A binder for this site on bacterial peptide deformylase has to cover greasy side chains while also accommodating the charges and exposed backbone that lie among them. Much of the surface is loop, bordered by strands and helices, and any polar group that gets buried needs a partner to replace the water it loses.

The target sequence is: MNQTSDAYTIAQLGHAVLREVASEVDNIHSDECQQLIKTMMLAVEEAGGVGIAAPQIHHSLRIFIICSKPNARYPDAPLMRPTAIINPEILHCSNEKTKGWEGCLSVPSLRGLVPRHDQITVRYYDQQGELQQKELTGFIARIFQHELDHLNGLTFIDQVETTRDLISEVEWYRQFAAAQS

The starting design, a 92-residue minibinder, is: MTKEEILQELVRQLVNQVKYLKQFGDDPEDYEEAAKVMVKIFKRTPKKTKVKISKEELIEAFEKYIEENDYSDEEKEEYKEFLEKIIELLDQ

Co-folded model of the target and the binder:
């Protein structure tokens, strides 16, 4: 059994795949695409995450999952069904941005305070291959922008205004877990 | 934040929660779980902000928010139904 070459391993910052611009998906209905989506759904659920992008599991394709739900890191996160987002684009962004804490599976030791547009208009194909256009706000818009960055070879570390807005995950939990108690 | 700003933000979260459920799945079982999430947010808010709020004040803030925004009658009814579910859970 070879665990290092599994499609389910999480690529860590420094791996070349995280810096690639991911390729568009040509055939959403293919068995390969549908199986990848299933694998990504499993991966994000097992990690307890609110999203995951295909490059994070070594597939350089323009697919990510959004699956916001309340959890220890984001107790106020809105609830939604896990949703596959294929060949996404942002059509319009608000001028207004809000900073929020982000982290990802590919950078397990750090969190960053990242500005994101408050409102975005997006276009994408769903898992059934149907074209969707939606106006997203708040935490869902943040997740969308975060995951789209992965498809463009970026992570939240690239989006902080200054490296002083990075914090170790240990210190983040100490400061913010204590505030909750 | 003032009490008015806090209540306005809670109503915005309530409305957005309904919008997200409609956008991403629209399953009746999800609305019950989402209402439980909103109840937890409501109960945490006095501790987080140091400002006391009541369910009556939430209802008043909701009515103001809906009146001030140009929602269709169908949208207003959906948001009102979700608020009523939240209130029902708070009364348990």
């Amino acid at each position: 059994m070879n665990q290092t070459s599994d499609a389910y391993t999480i690529a860590q910052l420094g791996h070349a795949v995280l810096r690639e611009v991911a390729s568009e998906v040509d055939n959403i209905h293919s068995d390969e695409c549908q199986q990848l989506i299933k694998t990504m759904m499993l991966a994000v659920e097992e990690a307890g995450g609110v999203g995951i992008a295909a490059p994070q599991i070594h597939h350089s394709l323009r697919i990510f999952i959004i699956c916001s739900k309340p959890n220890a890191r984001y107790p106020d996160a809105p609830l939604m069904r896990p949703t596959a987002i294929i060949n996404p684009e942002i059509l319009h962004c608000s001028n207004e941005k809000t900073k929020g804490w982000e982290g990802c599976l590919s950078v397990p030791s750090l969190r960053g305070l990242v500005p994101r547009h408050d409102q975005i208009t997006v276009r994408y194909y769903d898992q059934q291959g149907e074209l969707q256009q939606k106006e997203l706000t708040g935490f869902i818009a943040r997740i969308f922008q975060h995951e789209l960055d992965h498809l463009n070879g970026l992570t939240f570390i690239d989006q902080v205004e200054t490296t002083r807005d990075l914090i170790s995950e240990v210190e983040w939990y100490r400061q913010f877990a204590a505030a909750q108690s | 934040m003032t009490k008015e700003e806090i209540l306005q933000e809670l109503v915005r979260q309530l409305v957005n929660q309904v919008k997200y459920l409609k956008q991403f799945g629209d399953d009746p079982e999800d609305y019950e779980e989402a209402a439980k999430v909103m109840v937890k947010i409501f109960k945490r808010t006095p501790k987080k902000t140091k400002v006391k709020i009541s369910k009556e004040e939430l209802i008043e803030a909701f009515e103001k928010y809906i009146e001030e925004n140009d929602y269709s009658d169908e949208e207003k009814e959906e948001y009102k139904e979700f608020l009523e579910k939240i209130i029902e859970l708070l009364d348990q």

All structures and outcomes here come from a prediction model, and real binding may differ. Each variant is built on the best design so far, the incumbent, and compared with it. Binder residues discussed are all numbered below 50, and target residues above 60.

The first variant combines Y20N and G25N. Tyr20, on the binder's first helix, packs against the target's Pro78 and Ile140 and hydrogen-bonds to Thr137, while Gly25, in the following loop, grazes Arg81. The pair is predicted to disfavor complex formation. Asn25 gains a hydrogen bond to the Arg81 backbone, but Asn20 keeps only Ile140, perhaps being too polar for this patch.

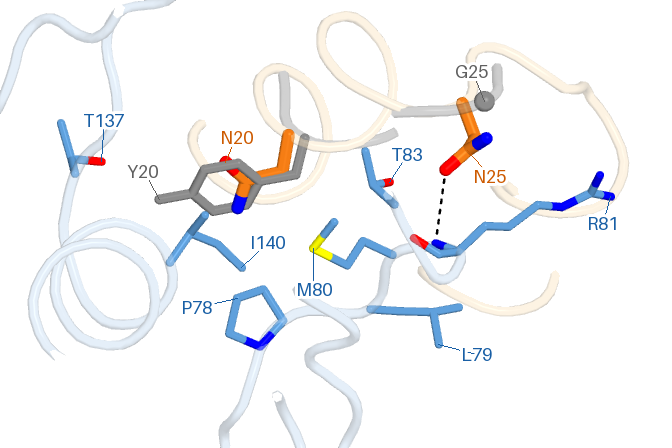
Y20N and G25N near Pro78, Arg81 and Ile140, with old side chains in gray, new ones in orange and target residues in blue. Here and below, any dashes link polar atoms that lie close in one sampled model; the description keeps to bonds found in a majority of the models.

Next, N16E accompanies Y20T. Asn16, a helical turn before Tyr20, only brushes the target's Thr137. This variant is predicted to bind far more avidly and becomes the incumbent. Glu16 packs on Pro78 and hydrogen-bonds to the Phe139 backbone, while Thr20 touches Pro78, Met80 and Ile140. Threonine's methyl group may suit that nonpolar cluster, and glutamate reaches farther than asparagine, but the credit cannot be divided.

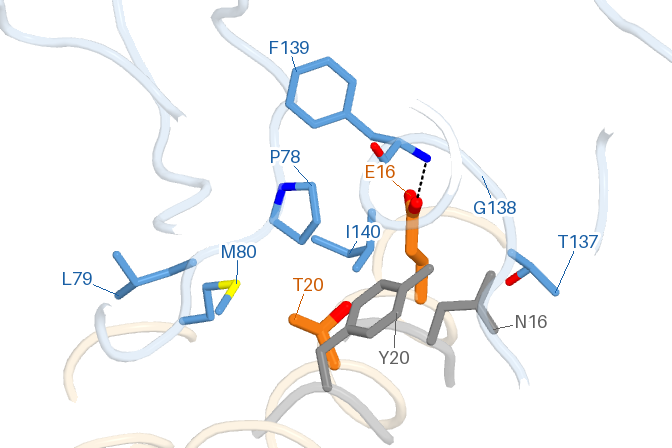
N16E and Y20T beside Pro78, Met80, Phe139 and Ile140.

Q23G, F24W and R44S arrive together. Gln23 hydrogen-bonds to the target's Lys134 and Glu135, and Phe24 lies against Met80, Thr83, Lys134, Leu136 and Ile140. Arg44, on the second helix, bonds to the Pro75 backbone and forms a salt bridge with Asp76. The binder is predicted to underperform the incumbent badly, with no reliable placement on the target. Glycine could loosen the helix, tryptophan could crowd its site, and serine cannot make a salt bridge.

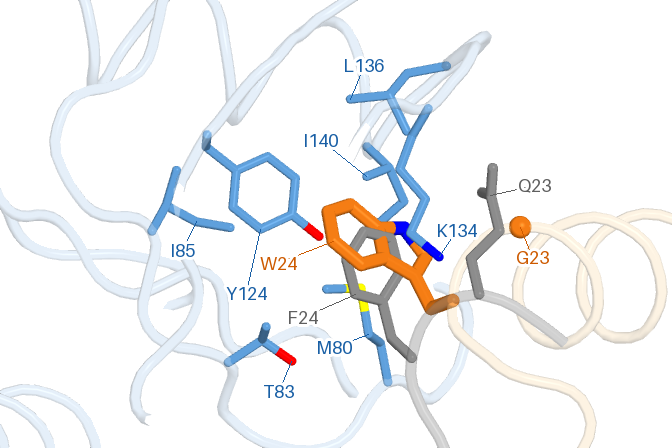
F24W and Q23G near Met80, Lys134 and Leu136.

The following variant has Q17V and V37M. Gln17, on the first helix, rests on the target's Pro78 and Leu79 and hydrogen-bonds to the Leu79 backbone. Val37, on the second, skims Pro70 and Leu79. The modelled complex appears far less stable, and its arrangement is uncertain. Valine's inability to make glutamine's hydrogen bond is one plausible cause.

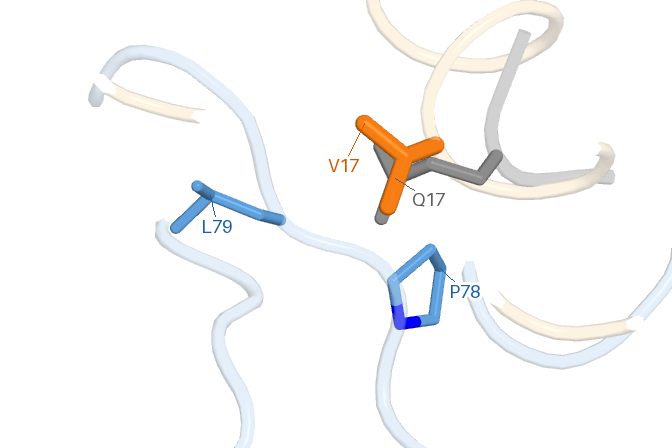
Q17V beside Pro78 and Leu79.

Q17L revisits that position, alongside E33F and A34Y in the second helix, where Glu33 packs on the target's Leu79 and Ala34 just reaches it. The combination is expected to disfavor complex formation strongly, again leaving no convincing pose. Both nonpolar replacements for Gln17 point toward a need for its amide, though here two new rings could also obstruct Leu79.

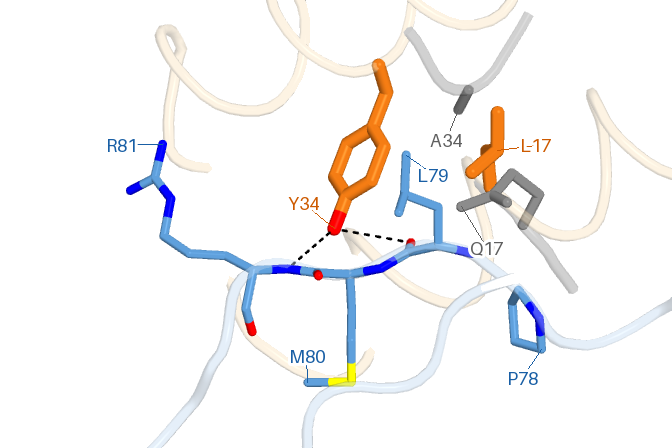
Q17L and A34Y near Pro78, Leu79 and Met80.

K19N and T49N change one residue in each of these helices, neither in steady contact with the target. The variant is expected to bind more avidly and takes over as incumbent. Neither asparagine engages the target, but the binder's Lys48 gains a hydrogen bond to the Ala179 backbone. Any benefit seems indirect.

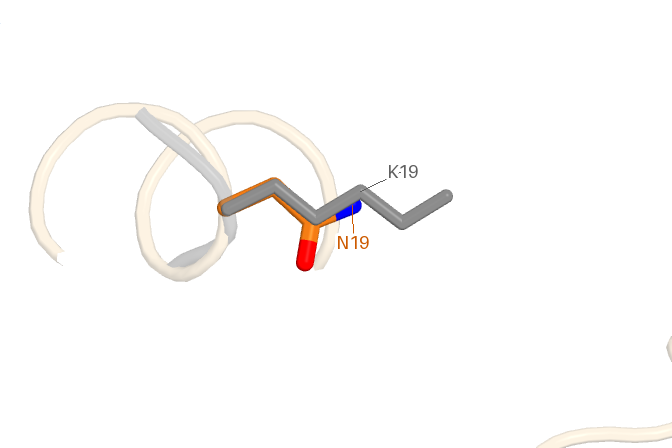
K19N, with no target residue close enough to draw.

Then come E16S, R44K and K48N. Glu16 sits on the target's Pro78, Arg44 holds Pro75 and Asp76, and Lys48 meets the chain's end, from Ala179 to Ser181. The binder is expected to underperform the incumbent. Ser16 hardly reaches Pro78, Asn48 loses contact, and Lys44 merely grazes Gln180. The binder's Glu9 also ends up near the like-charged Asp76. Positive charge alone apparently does not reproduce arginine's bonding here.

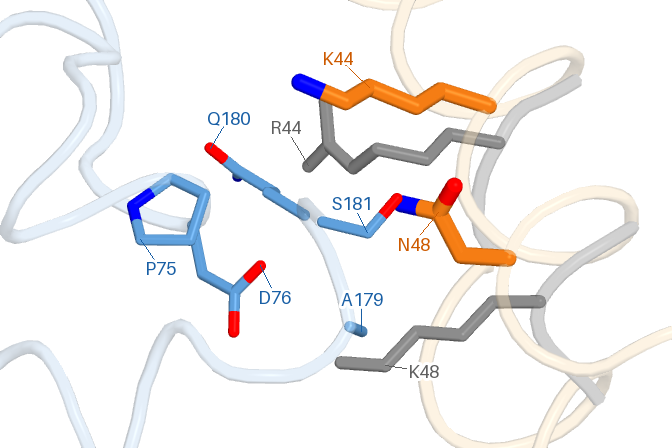
K48N and R44K near Pro75, Asp76 and Ala179 to Ser181.

F24I is paired with D26R. Phe24 now spans the target's Ile66, Met80, Thr83, Lys134, Leu136 and Ile140, whereas Asp26, in the loop, barely meets Arg81. The predicted complex appears less stable. Ile24 retains only Met80, Thr83 and Ile140, and Arg26 finds no partner. Isoleucine may fit less well than the flat ring, or the added positive charge may be unwelcome near Arg81.

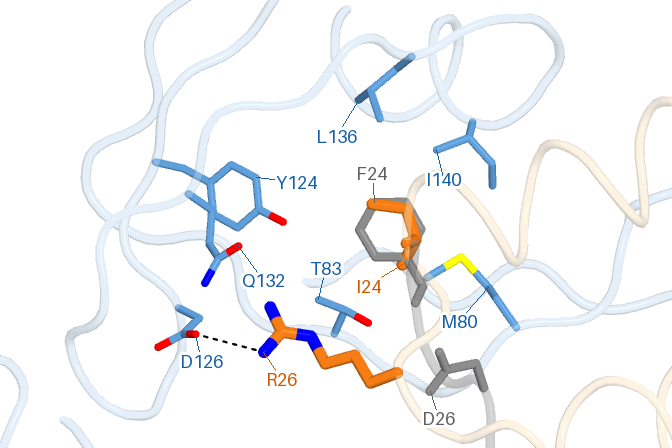
F24I and D26R near Met80, Thr83, Leu136 and Ile140.

L21K and R44M alter the first helix's Leu21, which lightly touches the target's Leu79 and Met80, and the arginine bonded to Pro75 and Asp76. As modelled, they disfavor complex formation by a wide margin. Lys21 only skims Leu79 and Met44 only skims Pro75, while the binder's Asp27 and Asp30 lose their salt bridges to Arg81. Methionine cannot pair with Asp76, and lysine may disturb the packing around position 21.

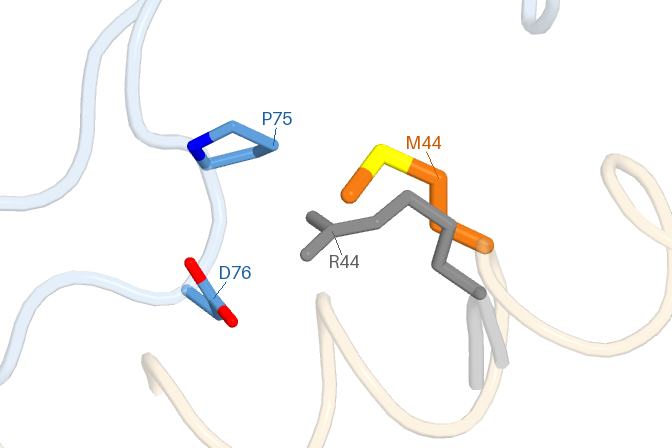
R44M beside Pro75 and Asp76.

Another variant applies L21W to the same leucine and V37M to the valine now resting on the target's Pro70. It is predicted to bind less avidly than the incumbent. Met37 keeps Pro70, Trp21 makes no lasting contact, and Phe24 and Lys48 lose hydrogen bonds to the target, suggesting that the added bulk shifts the binder. Since a pose survives with V37M, suspicion for the earlier collapse falls more on Q17V.

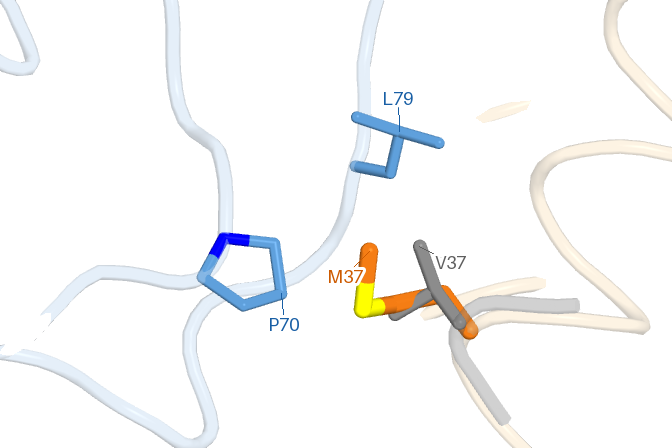
V37M beside Pro70 and Leu79.

Q13D changes a first-helix glutamine that packs on the target's Asp76, and F24M replaces the broadly contacting ring. The binder is predicted to perform like the incumbent, which stays. Asp13 sits close to Asp76 despite their like charges, and Met24 touches the same residues that isoleucine did. New hydrogen bonds from Gln23 to Thr137 may compensate, and the ring is apparently not indispensable.

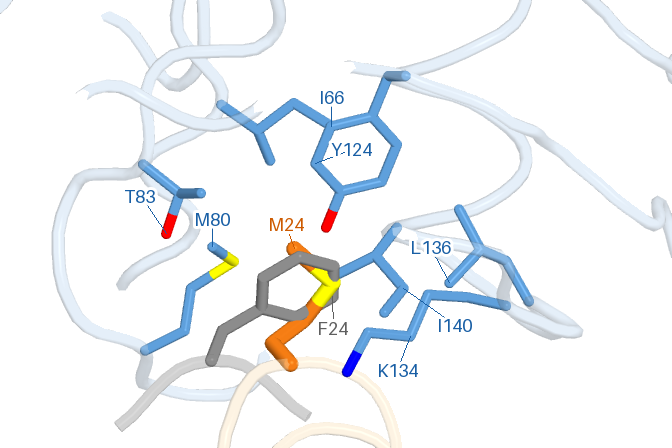
F24M among Met80, Thr83, Leu136 and Ile140.

With Q13A and Q23I, the residues replaced are that glutamine on the target's Asp76 and the one bonded to Lys134 and Glu135. The modelled complex appears about as stable, so the incumbent remains. Ala13 loses contact, and Ile23 packs on Lys134 without hydrogen bonds. Neither amide seems essential.

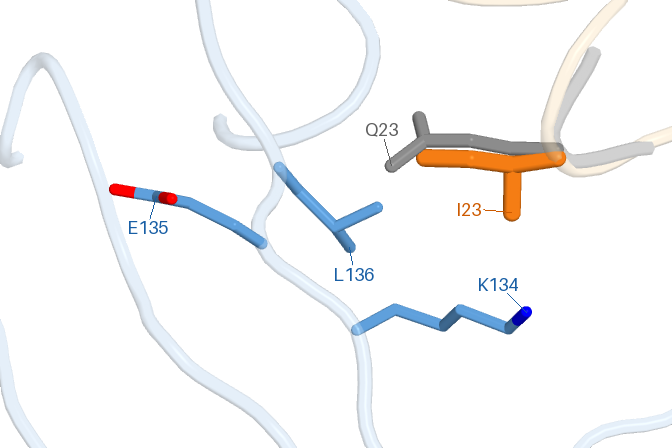
Q23I beside Lys134, Glu135 and Leu136.

Q23A joins Y31I and V37S. Gln23 lies along the target's Lys134 and Glu135, Val37 touches Pro70, and Tyr31, in the second helix, has no steady target contact. The trio is predicted to favor complex formation and is carried forward. Ala23 keeps the hydrogen bond from its backbone to Lys134, Ser37 meets Leu79, Ile31 stays clear, and the binder's Ile41 regains an earlier contact with Asp76. Smaller side chains may let the helices settle, but with other contacts lost, the gain has no clear explanation.

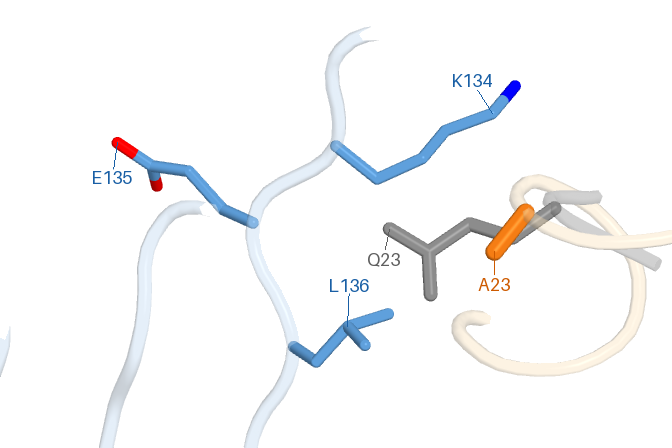
Q23A beside Lys134, Glu135 and Leu136.

E16K, D26T and K48N replace the glutamate bonded to the target's Phe139 backbone, the aspartate grazing Arg81, and the lysine bonded to Ala179. This variant is expected to bind less avidly. Both hydrogen bonds vanish, Lys16 and Asn48 retain only glancing contacts, and Thr26 has none. Lysine cannot accept a hydrogen bond as glutamate does, and asparagine is probably too short at 48.

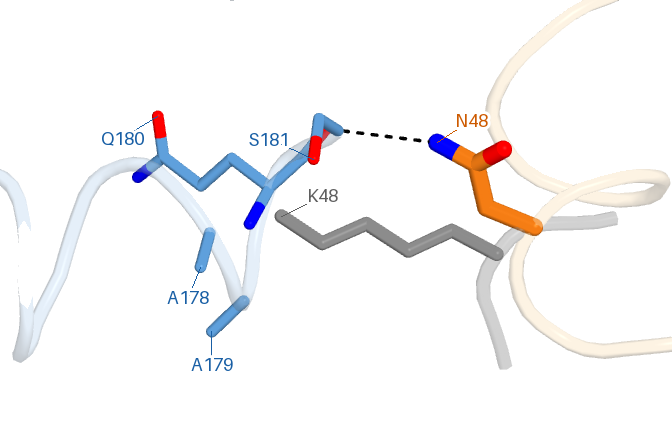
K48N near Ala179, Gln180 and Ser181.

A23L, F24Y and D27I change the alanine bonded to the target's Lys134, the ring on Met80, Thr83, Leu136 and Ile140, and the loop aspartate paired with Arg81. The binder is predicted to fall far short of the incumbent. Leu23 packs on Met80 and Lys134, while Tyr24 keeps Met80 but trades its other partners for Arg81, hydrogen-bonding to its backbone. Ile27 loses the salt bridge. The hydroxyl may draw the ring out of its nonpolar site, though all three substitutions are suspects.

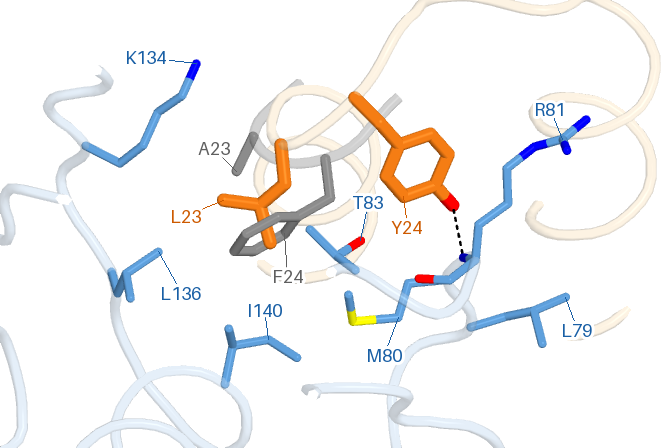
F24Y and A23L near Met80, Arg81, Lys134 and Leu136.

The best design carries N16E, K19N, Y20T, Q23A, Y31I, V37S and T49N. It has a confidently modelled interface and is predicted to bind far better than the start.

Its sequence is: MTKEEILQELVRQLVEQVNTLKAFGDDPEDIEEAAKSMVKIFKRTPKKNKVKISKEELIEAFEKYIEENDYSDEEKEEYKEFLEKIIELLDQ

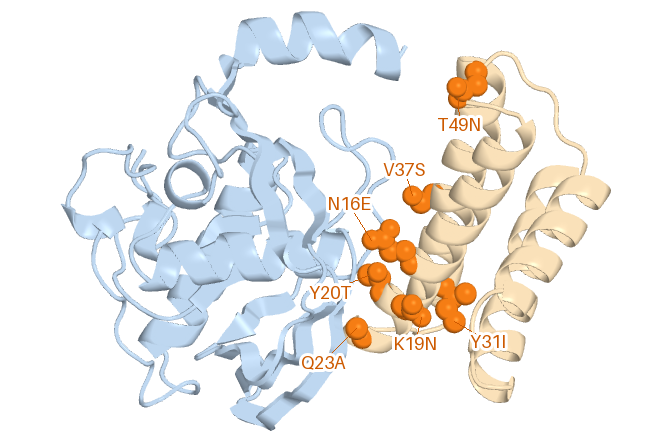
The final complex, with the target in pale blue, the binder in pale orange and side chains that differ from the start as orange spheres.

The predictions favor a compact nonpolar center ringed by well-matched polar groups. On the binder, Thr20 and Phe24 cover the target's Met80 and Ile140, with methionine a plausible alternative at 24. Glu16 and Gln17 pack on Pro78 and hydrogen-bond to the backbone at Phe139 and Leu79. Around them, Asp27 and Asp30 pair with Arg81, Arg44 holds Pro75 and Asp76, and Lys48 reaches Ala179. Positions 13 and 23 are more forgiving, and the best design has small residues at 23 and 37.

Because the substitutions came in groups, the warnings are inferences. The predictions argue against nonpolar residues at 17 or 27, tryptophan or tyrosine at 24, lysine or tryptophan at 21, and giving up Glu16, Arg44 or Lys48.